Design review of a nanobody against toxin CcdB

The nanobody covered a surface of toxin CcdB, from an unclassified Bosea, where the N-terminus lies beside a proline-rich loop, bordered by a short helix and a strand. All structures and binding outcomes here are predictions from modelled interfaces, and none was measured.

Target sequence: MAQYDVYEHPGERLRAEYPFVIDLQADLLSSFDTRVIVPLRRAELLPAIKRLNPSFTVDGIKVVLVPTEIVAIRRNLLGPPVTSLAKEHFAITAALDLMLTGI

Starting nanobody: DVQLVESGGGLVQAGGSLRLSCAASGFNFNTLYMYWGRQAPGKGREWVSFIELSDGRIAYASSVKGRFTISRDNAKNTLYLQMNNLKPEDTALYYCAKTEETDVGLERSWGQGTQVTVSS

This is the structural model for those sequences.
């Protein structure tokens, strides 16, 4: 498992609105029993703020990052990764910076 | 590429057991995960159990933990799923899958699947 890996959402009841989560924990911190994740919500369900909620396509589904719902979960709740969004790191980092610092 | 062929499905009564097999017909140095998934009628695919090949870590979905056991036989290049105490909600098409590292990122592939039907 690596930073920017994308997983099916571990909460079965939430998958209709939040099909995926993305792991944002730095690879240096990979020995922890928990992972820091941000949900990816179906794009049509969120009036997105451009910089805060960048959009991606995962497994044919249009989704947006929801940094304000960041959470830590046990790593054993995550399945095998669906894909990686490492190539989108500029947009993801910008959204996290906006959430944390306002700039 | 690794070709994945599942077998061992069938009809079984609730409380029963089945053992699924997945023959992988090749070796891929880029394979990172081997796993079982399932798809029930009218539902999306969900993962059931996996092995992370870098360190041998095994995990189970909460719905099957304690009832299902994943294992592999490296000499036969075969992945197994032992399913005990089967319930009607376990009825699904079960498929073997892998995740590989490629030039464009992580890629999933899966076999055709084997049907498991659990009668009440």
């Amino acid at each position: 498992m690596a930073q920017y890996d994308v997983y099916e959402h571990p909460g079965e009841r939430l998958r209709a609105e939040y099909p995926f989560v993305i792991d944002l924990q730095a690879d240096l911190l990979s020995s922890f029993d928990t992972r820091v994740i941000v949900p990816l919500r179906r794009a049509e369900l969120l009036p997105a703020i451009k910089r805060l909620n960048p959009s991606f396509t995962v497994d044919g589904i249009k989704v947006v990052l929801v940094p304000t719902e960041i959470v830590a979960i046990r790593r054993n709740l995550l399945g095998p990764p669906v894909t990686s969004l490492a190539k989108e790191h500029f947009a993801i980092t910008a959204a996290l910076d906006l959430m944390l610092t306002g700039i | 590429d690794v070709q994945l062929v599942e077998s061992g499905g069938g009809l079984v009564q609730a409380g029963g057991s089945l053992r699924l097999s997945c023959a992988a017909s090749g070796f891929n140095f880029n394979t990172l995960y081997m796993y079982w998934g399932r798809q029930a009628p009218g539902k999306g695919r969900e993962w059931v159990s996996f092995i992370e090949l870098s360190d041998g870590r095994i995990a189970y979905a909460s719905s099957v933990k304690g009832r299902f056991t994943i294992s592999r036989d490296n000499a036969k290049n075969t992945l197994y799923l032992q399913m005990n105490n089967l319930k009607p909600e376990d009825t699904a098409l079960y498929y073997c899958a892998k995740t590989e590292e490629t030039d464009v990122g992580l890629e999933r592939s899966w076999g055709q699947g084997t049907q498991v039907t659990v009668s009440s």

Numbering is sequential along each chain and follows no antibody scheme. Initially, binder Tyr33, Tyr35, Trp47 and Phe50 surrounded the target's Leu78–Pro81 loop, while binder Tyr33 and Glu52 hydrogen-bonded to the backbone of target Met1. Binder Leu106 and Arg108 lay along the strand, Arg45 and Arg108 formed salt bridges with target Asp59, and binder Arg57 sat near target Arg75. Each variant was made from the incumbent, the best design so far, and compared with it.

The predicted verdict on Tyr33Trp + Arg57Leu + Leu106Val was that binding worsened. No reliable pose emerged. The changes enlarged a CDR1 ring against target Pro80 and Pro81, removed a CDR2 charge, and shortened a CDR3 side chain resting on target Pro81, Thr83 and Ser84. Their effects could not be separated.

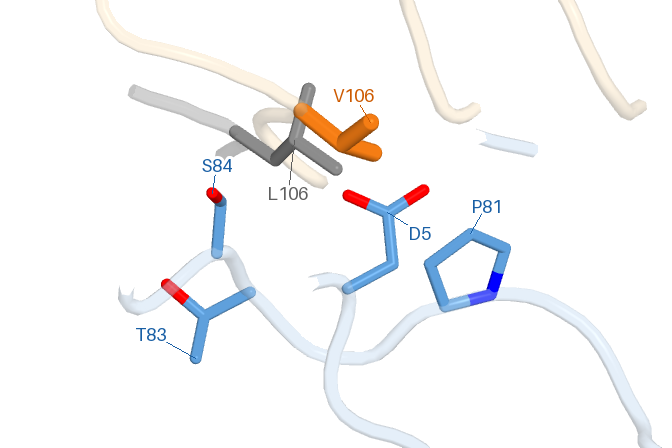
Leu106Val near target Pro81, Thr83 and Ser84, with the old side chain gray, the new one orange and target residues blue. Each close-up shows one of several predicted models, with close polar atoms joined by dashes; the text follows the consensus of the predictions, so the two can differ.

Phe50Met + Arg57Thr + Thr99Ile was predicted to leave the nanobody binding less tightly. The complex could not be modelled with confidence. Phe50 in CDR2 had covered target Gly79 and Pro80, a surface that may suit a flat ring better than methionine, though either accompanying change could have contributed.

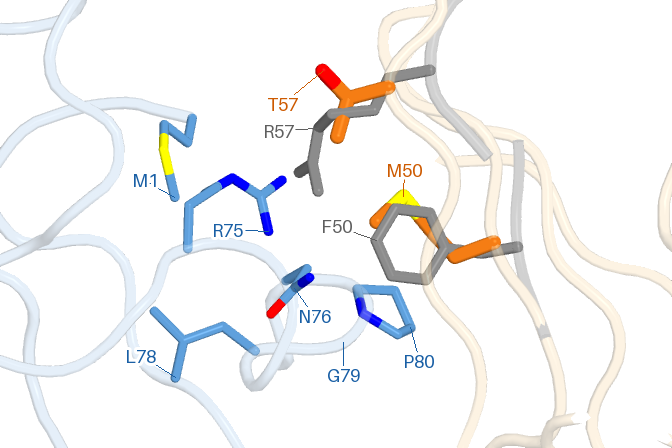
Phe50Met + Arg57Thr near target Arg75, Gly79 and Pro80.

Arg57Tyr registered as a computed improvement and became the incumbent. Arginine had placed a positive CDR2 charge beside target Arg75, whereas tyrosine lay against that side chain. Binder Glu52 and Asp55 also gained salt bridges to it, suggesting that a neutral ring relieved the repulsion and let the acids engage.

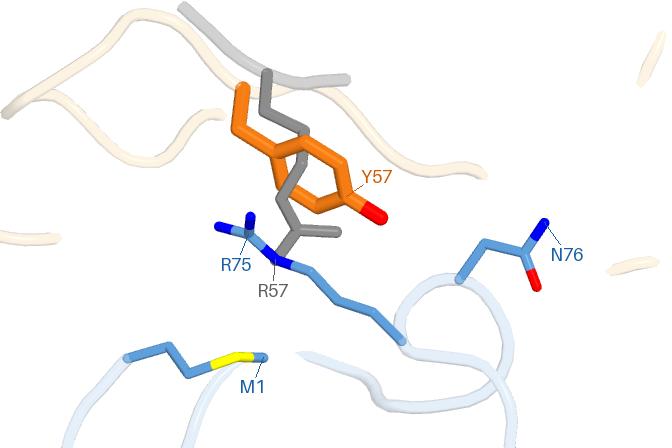
Arg57Tyr with target Met1, Arg75 and Asn76.

For Leu32Tyr, predicted binding worsened sharply. Leu32 in CDR1 had made no lasting contact with the target, and the variant had no dependable pose, so the contacts did not explain the loss.

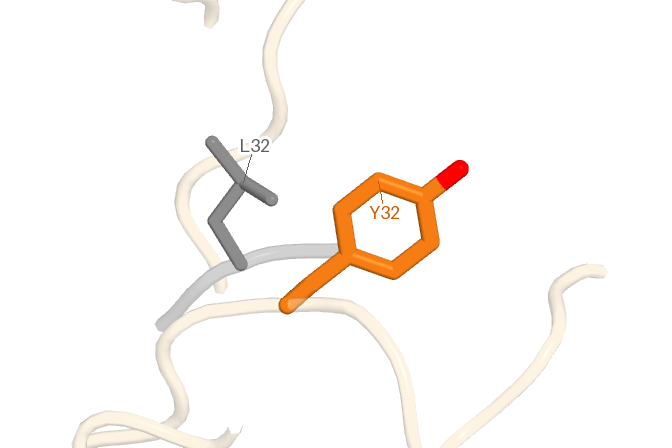
Leu32Tyr, with no target residue close enough to be drawn.

Tyr35Pro + Thr99Ser was expected to bind far less tightly. Its placement was uncertain. Tyr35 in CDR1 had rested on target Pro80, while Thr99 in CDR3 had only grazed target Pro81. Proline removed the aromatic ring and may also have distorted the binder's backbone.

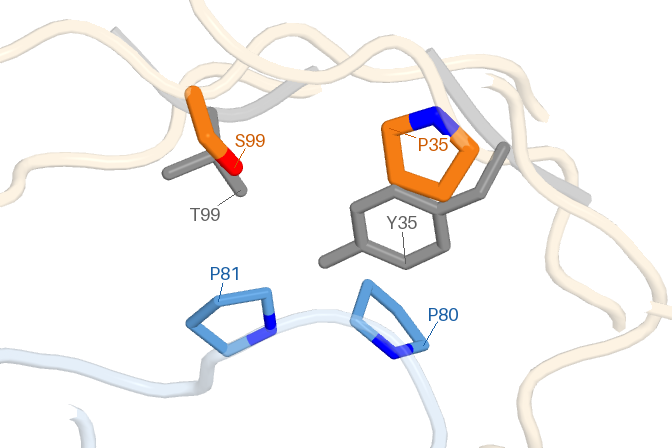
Tyr35Pro + Thr99Ser beside target Pro80 and Pro81.

Tyr57Ala + Arg108Lys came out as a large predicted regression. Alanine removed the ring against target Arg75. Lysine kept the CDR3 charge, but perhaps could not reach both target Asp59 and the target's Val82 backbone as arginine had. Without a trustworthy pose, neither explanation could be checked.

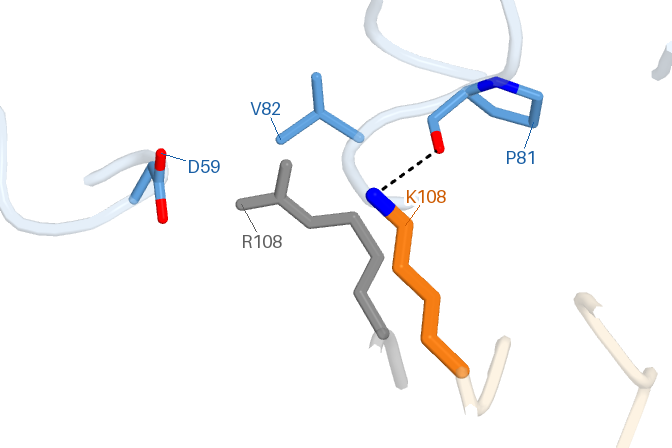
Arg108Lys with target Asp59, Pro81 and Val82.

The computed verdict on Tyr33Phe + Thr99Trp was much weaker binding. No convincing complex formed in the model. Phenylalanine lacked the hydroxyl that had probably bonded to target Met1, and tryptophan may have crowded target Pro81.

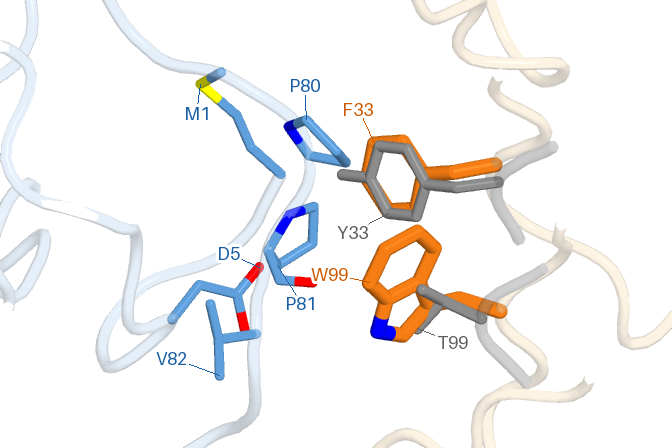
Tyr33Phe + Thr99Trp near target Met1, Pro80 and Pro81.

Leu32Tyr + Thr99Val + Val104Asp was predicted to tighten binding, and all three changes were carried forward. Tyr32 hydrogen-bonded to target Asp5 and the backbone of target Met1 and Ala2, and leaned on target Pro81. In CDR3, Asp104 turned a glancing contact with target Lys87 into a salt bridge, while Val99 still only brushed target Pro81. Binder Tyr33 regained contact with target Pro80. Since Leu32Tyr alone had fared badly, its value apparently depended on one or both partners.

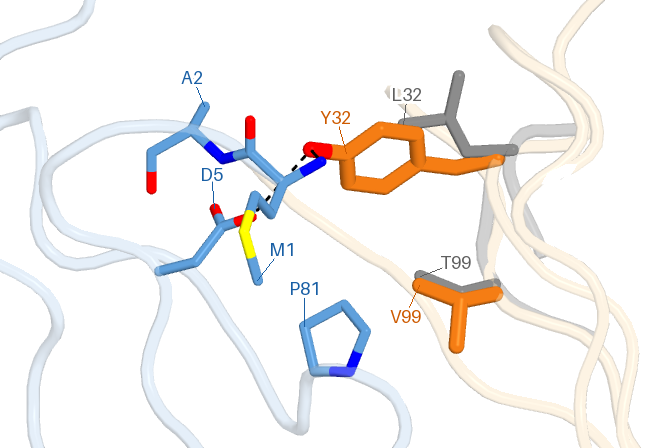
Leu32Tyr + Thr99Val with target Met1, Ala2, Asp5 and Pro81.

Tyr57Asn fell far behind the incumbent in predicted binding. The model found no secure pose once the ring against target Arg75 was gone. Asparagine is also neutral, so tyrosine probably contributed through its broad surface as well as its lack of charge.

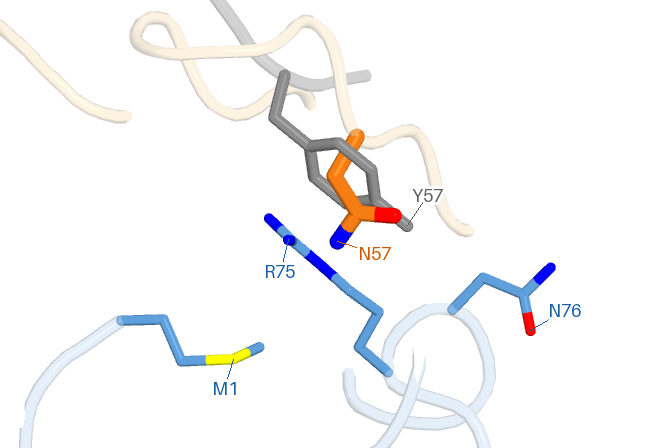
Tyr57Asn beside target Met1, Arg75 and Asn76.

With Tyr32Lys, modelled binding worsened. Lysine kept none of tyrosine's contacts with target Met1, Ala2, Asp5 or Pro81, and binder Tyr33 lost its contact with target Pro80. A flexible positive side chain seemed a poor substitute for the ring and hydroxyl, even with an acid nearby.

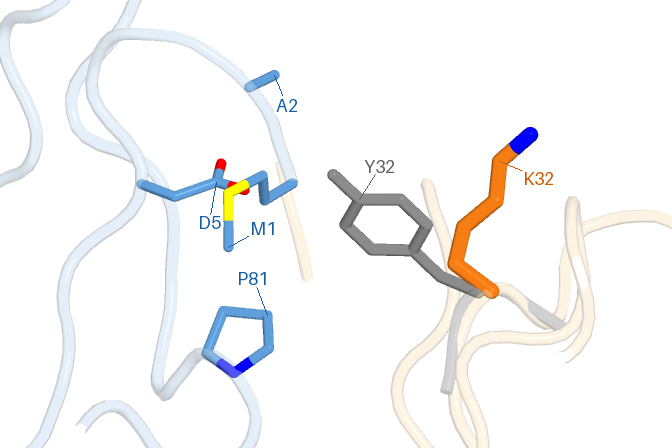
Tyr32Lys near target Met1, Ala2, Asp5 and Pro81.

Tyr32Asp + Asp104Gly was expected to loosen binding greatly. Its pose was unresolved. Aspartate gave up the ring and may have repelled target Asp5, while glycine removed the acid paired with target Lys87.

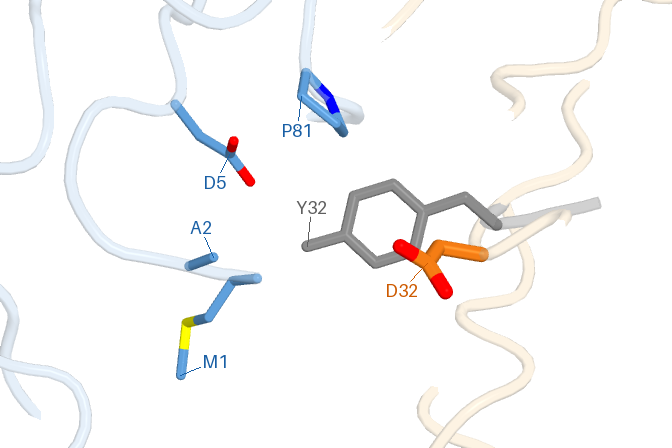
Tyr32Asp with target Met1, Ala2, Asp5 and Pro81.

Tyr35Asn + Glu52Arg + Tyr57Phe marked a steep computed regression. It could not be placed reliably. Arginine reversed a CDR2 charge paired with target Arg75, plausibly causing repulsion, but the ring on target Pro80 and the hydroxyl of binder Tyr57 were lost at the same time.

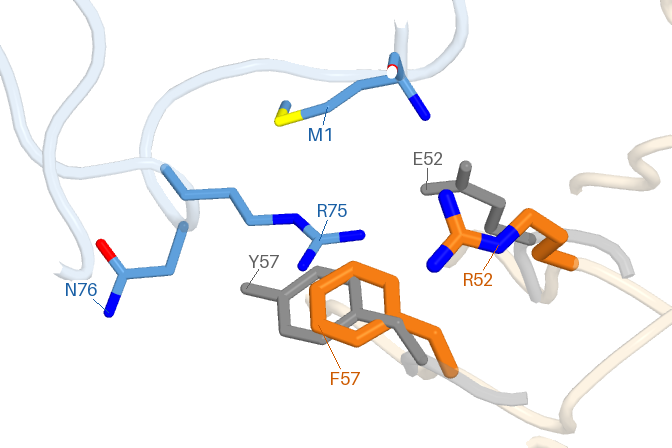
Glu52Arg + Tyr57Phe laid onto the earlier design's pose, near target Met1 and Arg75.

For Glu52Gln + Val99Phe + Leu106Asn, the predicted verdict was far poorer binding. No clear pose remained. The changes neutralized a partner of target Arg75, added bulk beside target Pro81, and put a polar amide where leucine had covered the target strand. Any of them might have been costly.

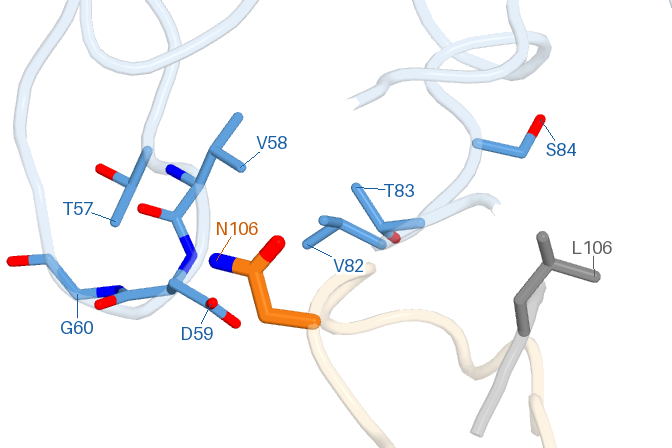
Leu106Asn laid onto the earlier design's pose, near target Val82, Thr83 and Ser84.

Tyr32Trp + Asp55Glu + Asp103Trp was modelled as binding much less tightly. Its geometry was uncertain. Trp32 lacked tyrosine's hydroxyl, Glu55 lengthened a CDR2 acid paired with target Arg75, and Trp103 added bulk where CDR3 had skimmed target Lys87. No single cause could be assigned.

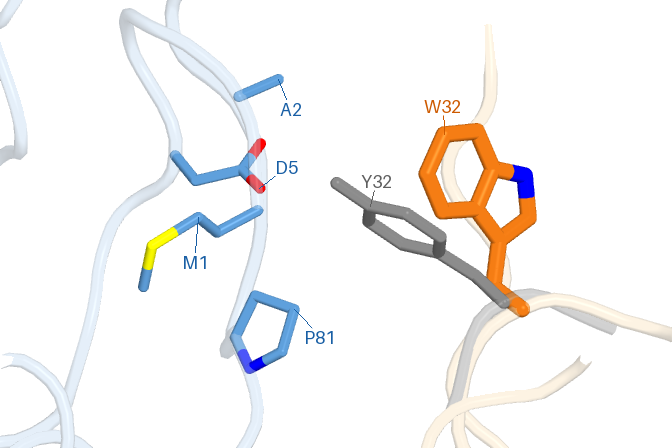
Tyr32Trp laid onto the earlier design's pose, with target Met1, Ala2, Asp5 and Pro81.

Tyr32Asn + Tyr35Val + Val99Pro was a large predicted step back from the incumbent. The model settled on no firm arrangement. Removing the rings against target Pro80 and Pro81 probably hurt, and proline may have reshaped CDR3.

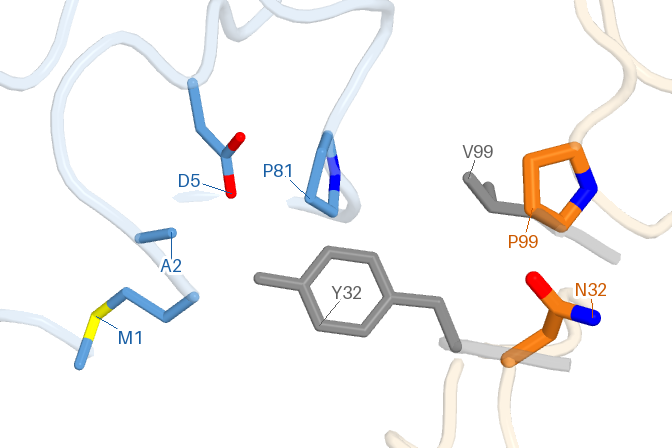
Tyr32Asn + Val99Pro near target Met1, Asp5 and Pro81.

The computed verdict on Asp104Gln was weaker binding. The salt bridge to target Lys87 gave way to a faint contact. As the only change, it suggested that a negative charge here was useful in its own right.

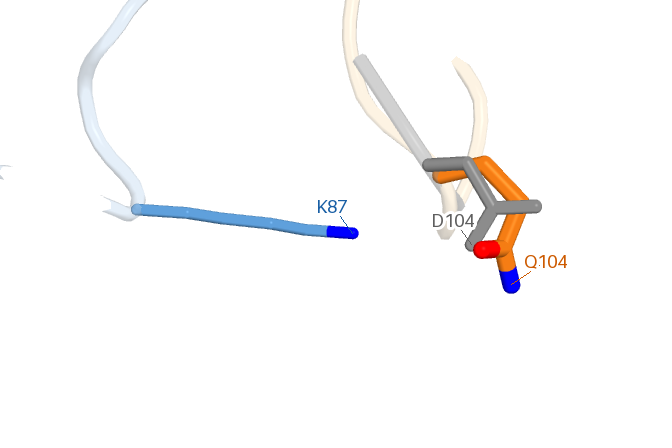
Asp104Gln beside target Lys87.

Phe29Ser + Glu52Asp was predicted to bind more tightly and became the incumbent. Position 29 in CDR1 had no persistent target contact before or after. Asp52 kept the bonds to target Met1 and Arg75, binder Ser54 gained a hydrogen bond to the target's Met1 backbone, and binder Val99 settled against target Pro81. The shorter acid may have allowed a closer fit, although neither change was tested alone.

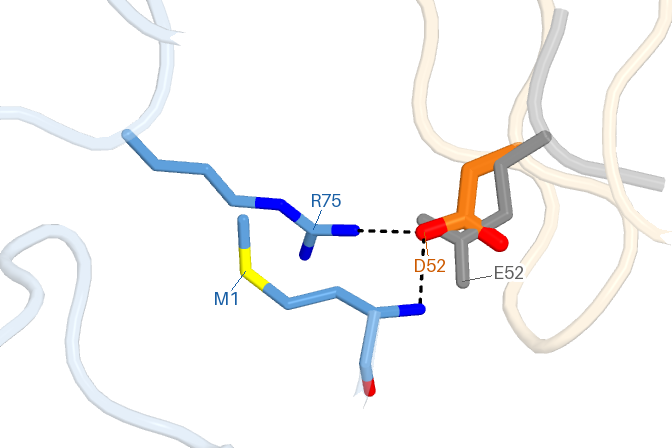
Glu52Asp with target Met1 and Arg75.

Tyr35Trp + Phe50Asp + Asp52Trp registered as a severe predicted regression. No credible pose was found. A charge replaced the ring over target Gly79 and Pro80, one tryptophan replaced an acid serving target Met1 and Arg75, and the other may have crowded the target loop.

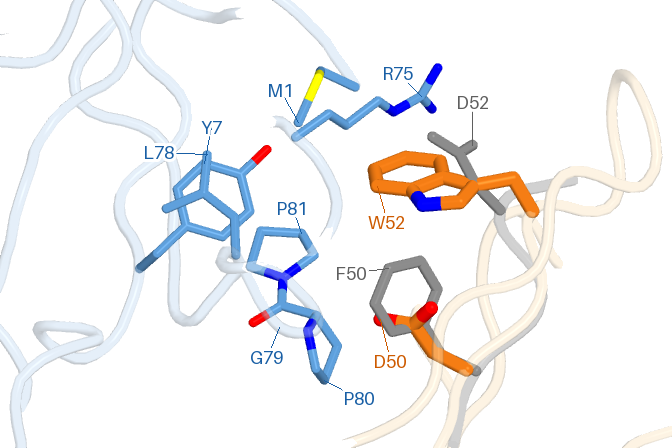
Phe50Asp + Asp52Trp laid onto the earlier design's pose, near target Met1, Arg75, Gly79 and Pro80.

With Tyr33Phe + Val99Tyr + Asp104Asn, predicted binding worsened greatly. The pose was again unreliable. Tyrosine may have been too large beside target Pro81, but the variant also lost the hydroxyl of binder Tyr33 and the charge facing target Lys87.

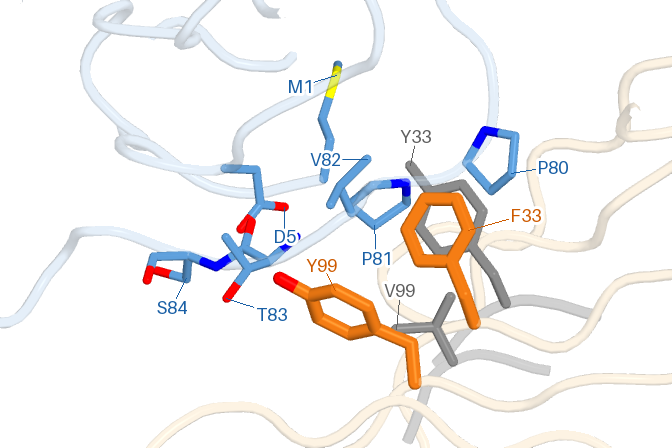
Tyr33Phe + Val99Tyr near target Met1, Pro80 and Pro81.

The best design overall carried Phe29Ser + Leu32Tyr + Glu52Asp + Arg57Tyr + Thr99Val + Val104Asp. It was predicted to bind far better than the starting nanobody, with a confidently modelled interface.

Final nanobody: DVQLVESGGGLVQAGGSLRLSCAASGFNSNTYYMYWGRQAPGKGREWVSFIDLSDGYIAYASSVKGRFTISRDNAKNTLYLQMNNLKPEDTALYYCAKVEETDDGLERSWGQGTQVTVSS

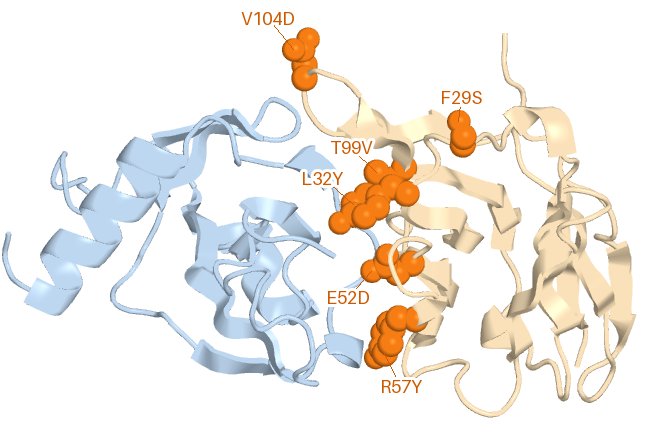
The whole final complex, with the target pale blue, the binder pale orange and side chains that differ from the start as orange spheres.

The predictions favored aromatic cover for the target's Leu78–Pro81 loop, supplied by binder Tyr33, Tyr35, Trp47 and Phe50, with compact Val99 alongside. The target's N-terminal backbone took hydrogen bonds from binder Tyr32, Asp52 and Ser54, though Tyr32 was favored only in the company of Val99 and Asp104. Target Arg75 was best served by acids at binder positions 52 and 55 and tyrosine at 57, and target Lys87 by an acid at binder position 104. Hydrophobic Leu106 and positive Arg108 of the binder held the target strand, the latter also pairing with target Asp59.

Single changes in the binder argued against arginine or asparagine at 57, lysine at 32 and glutamine at 104. The predictions also disfavored aromatics at 99, a non-acidic residue at 52, and the replacements tried for Tyr33, Tyr35, Phe50, Leu106 and Arg108, but those warnings were less certain because each came only from combined changes.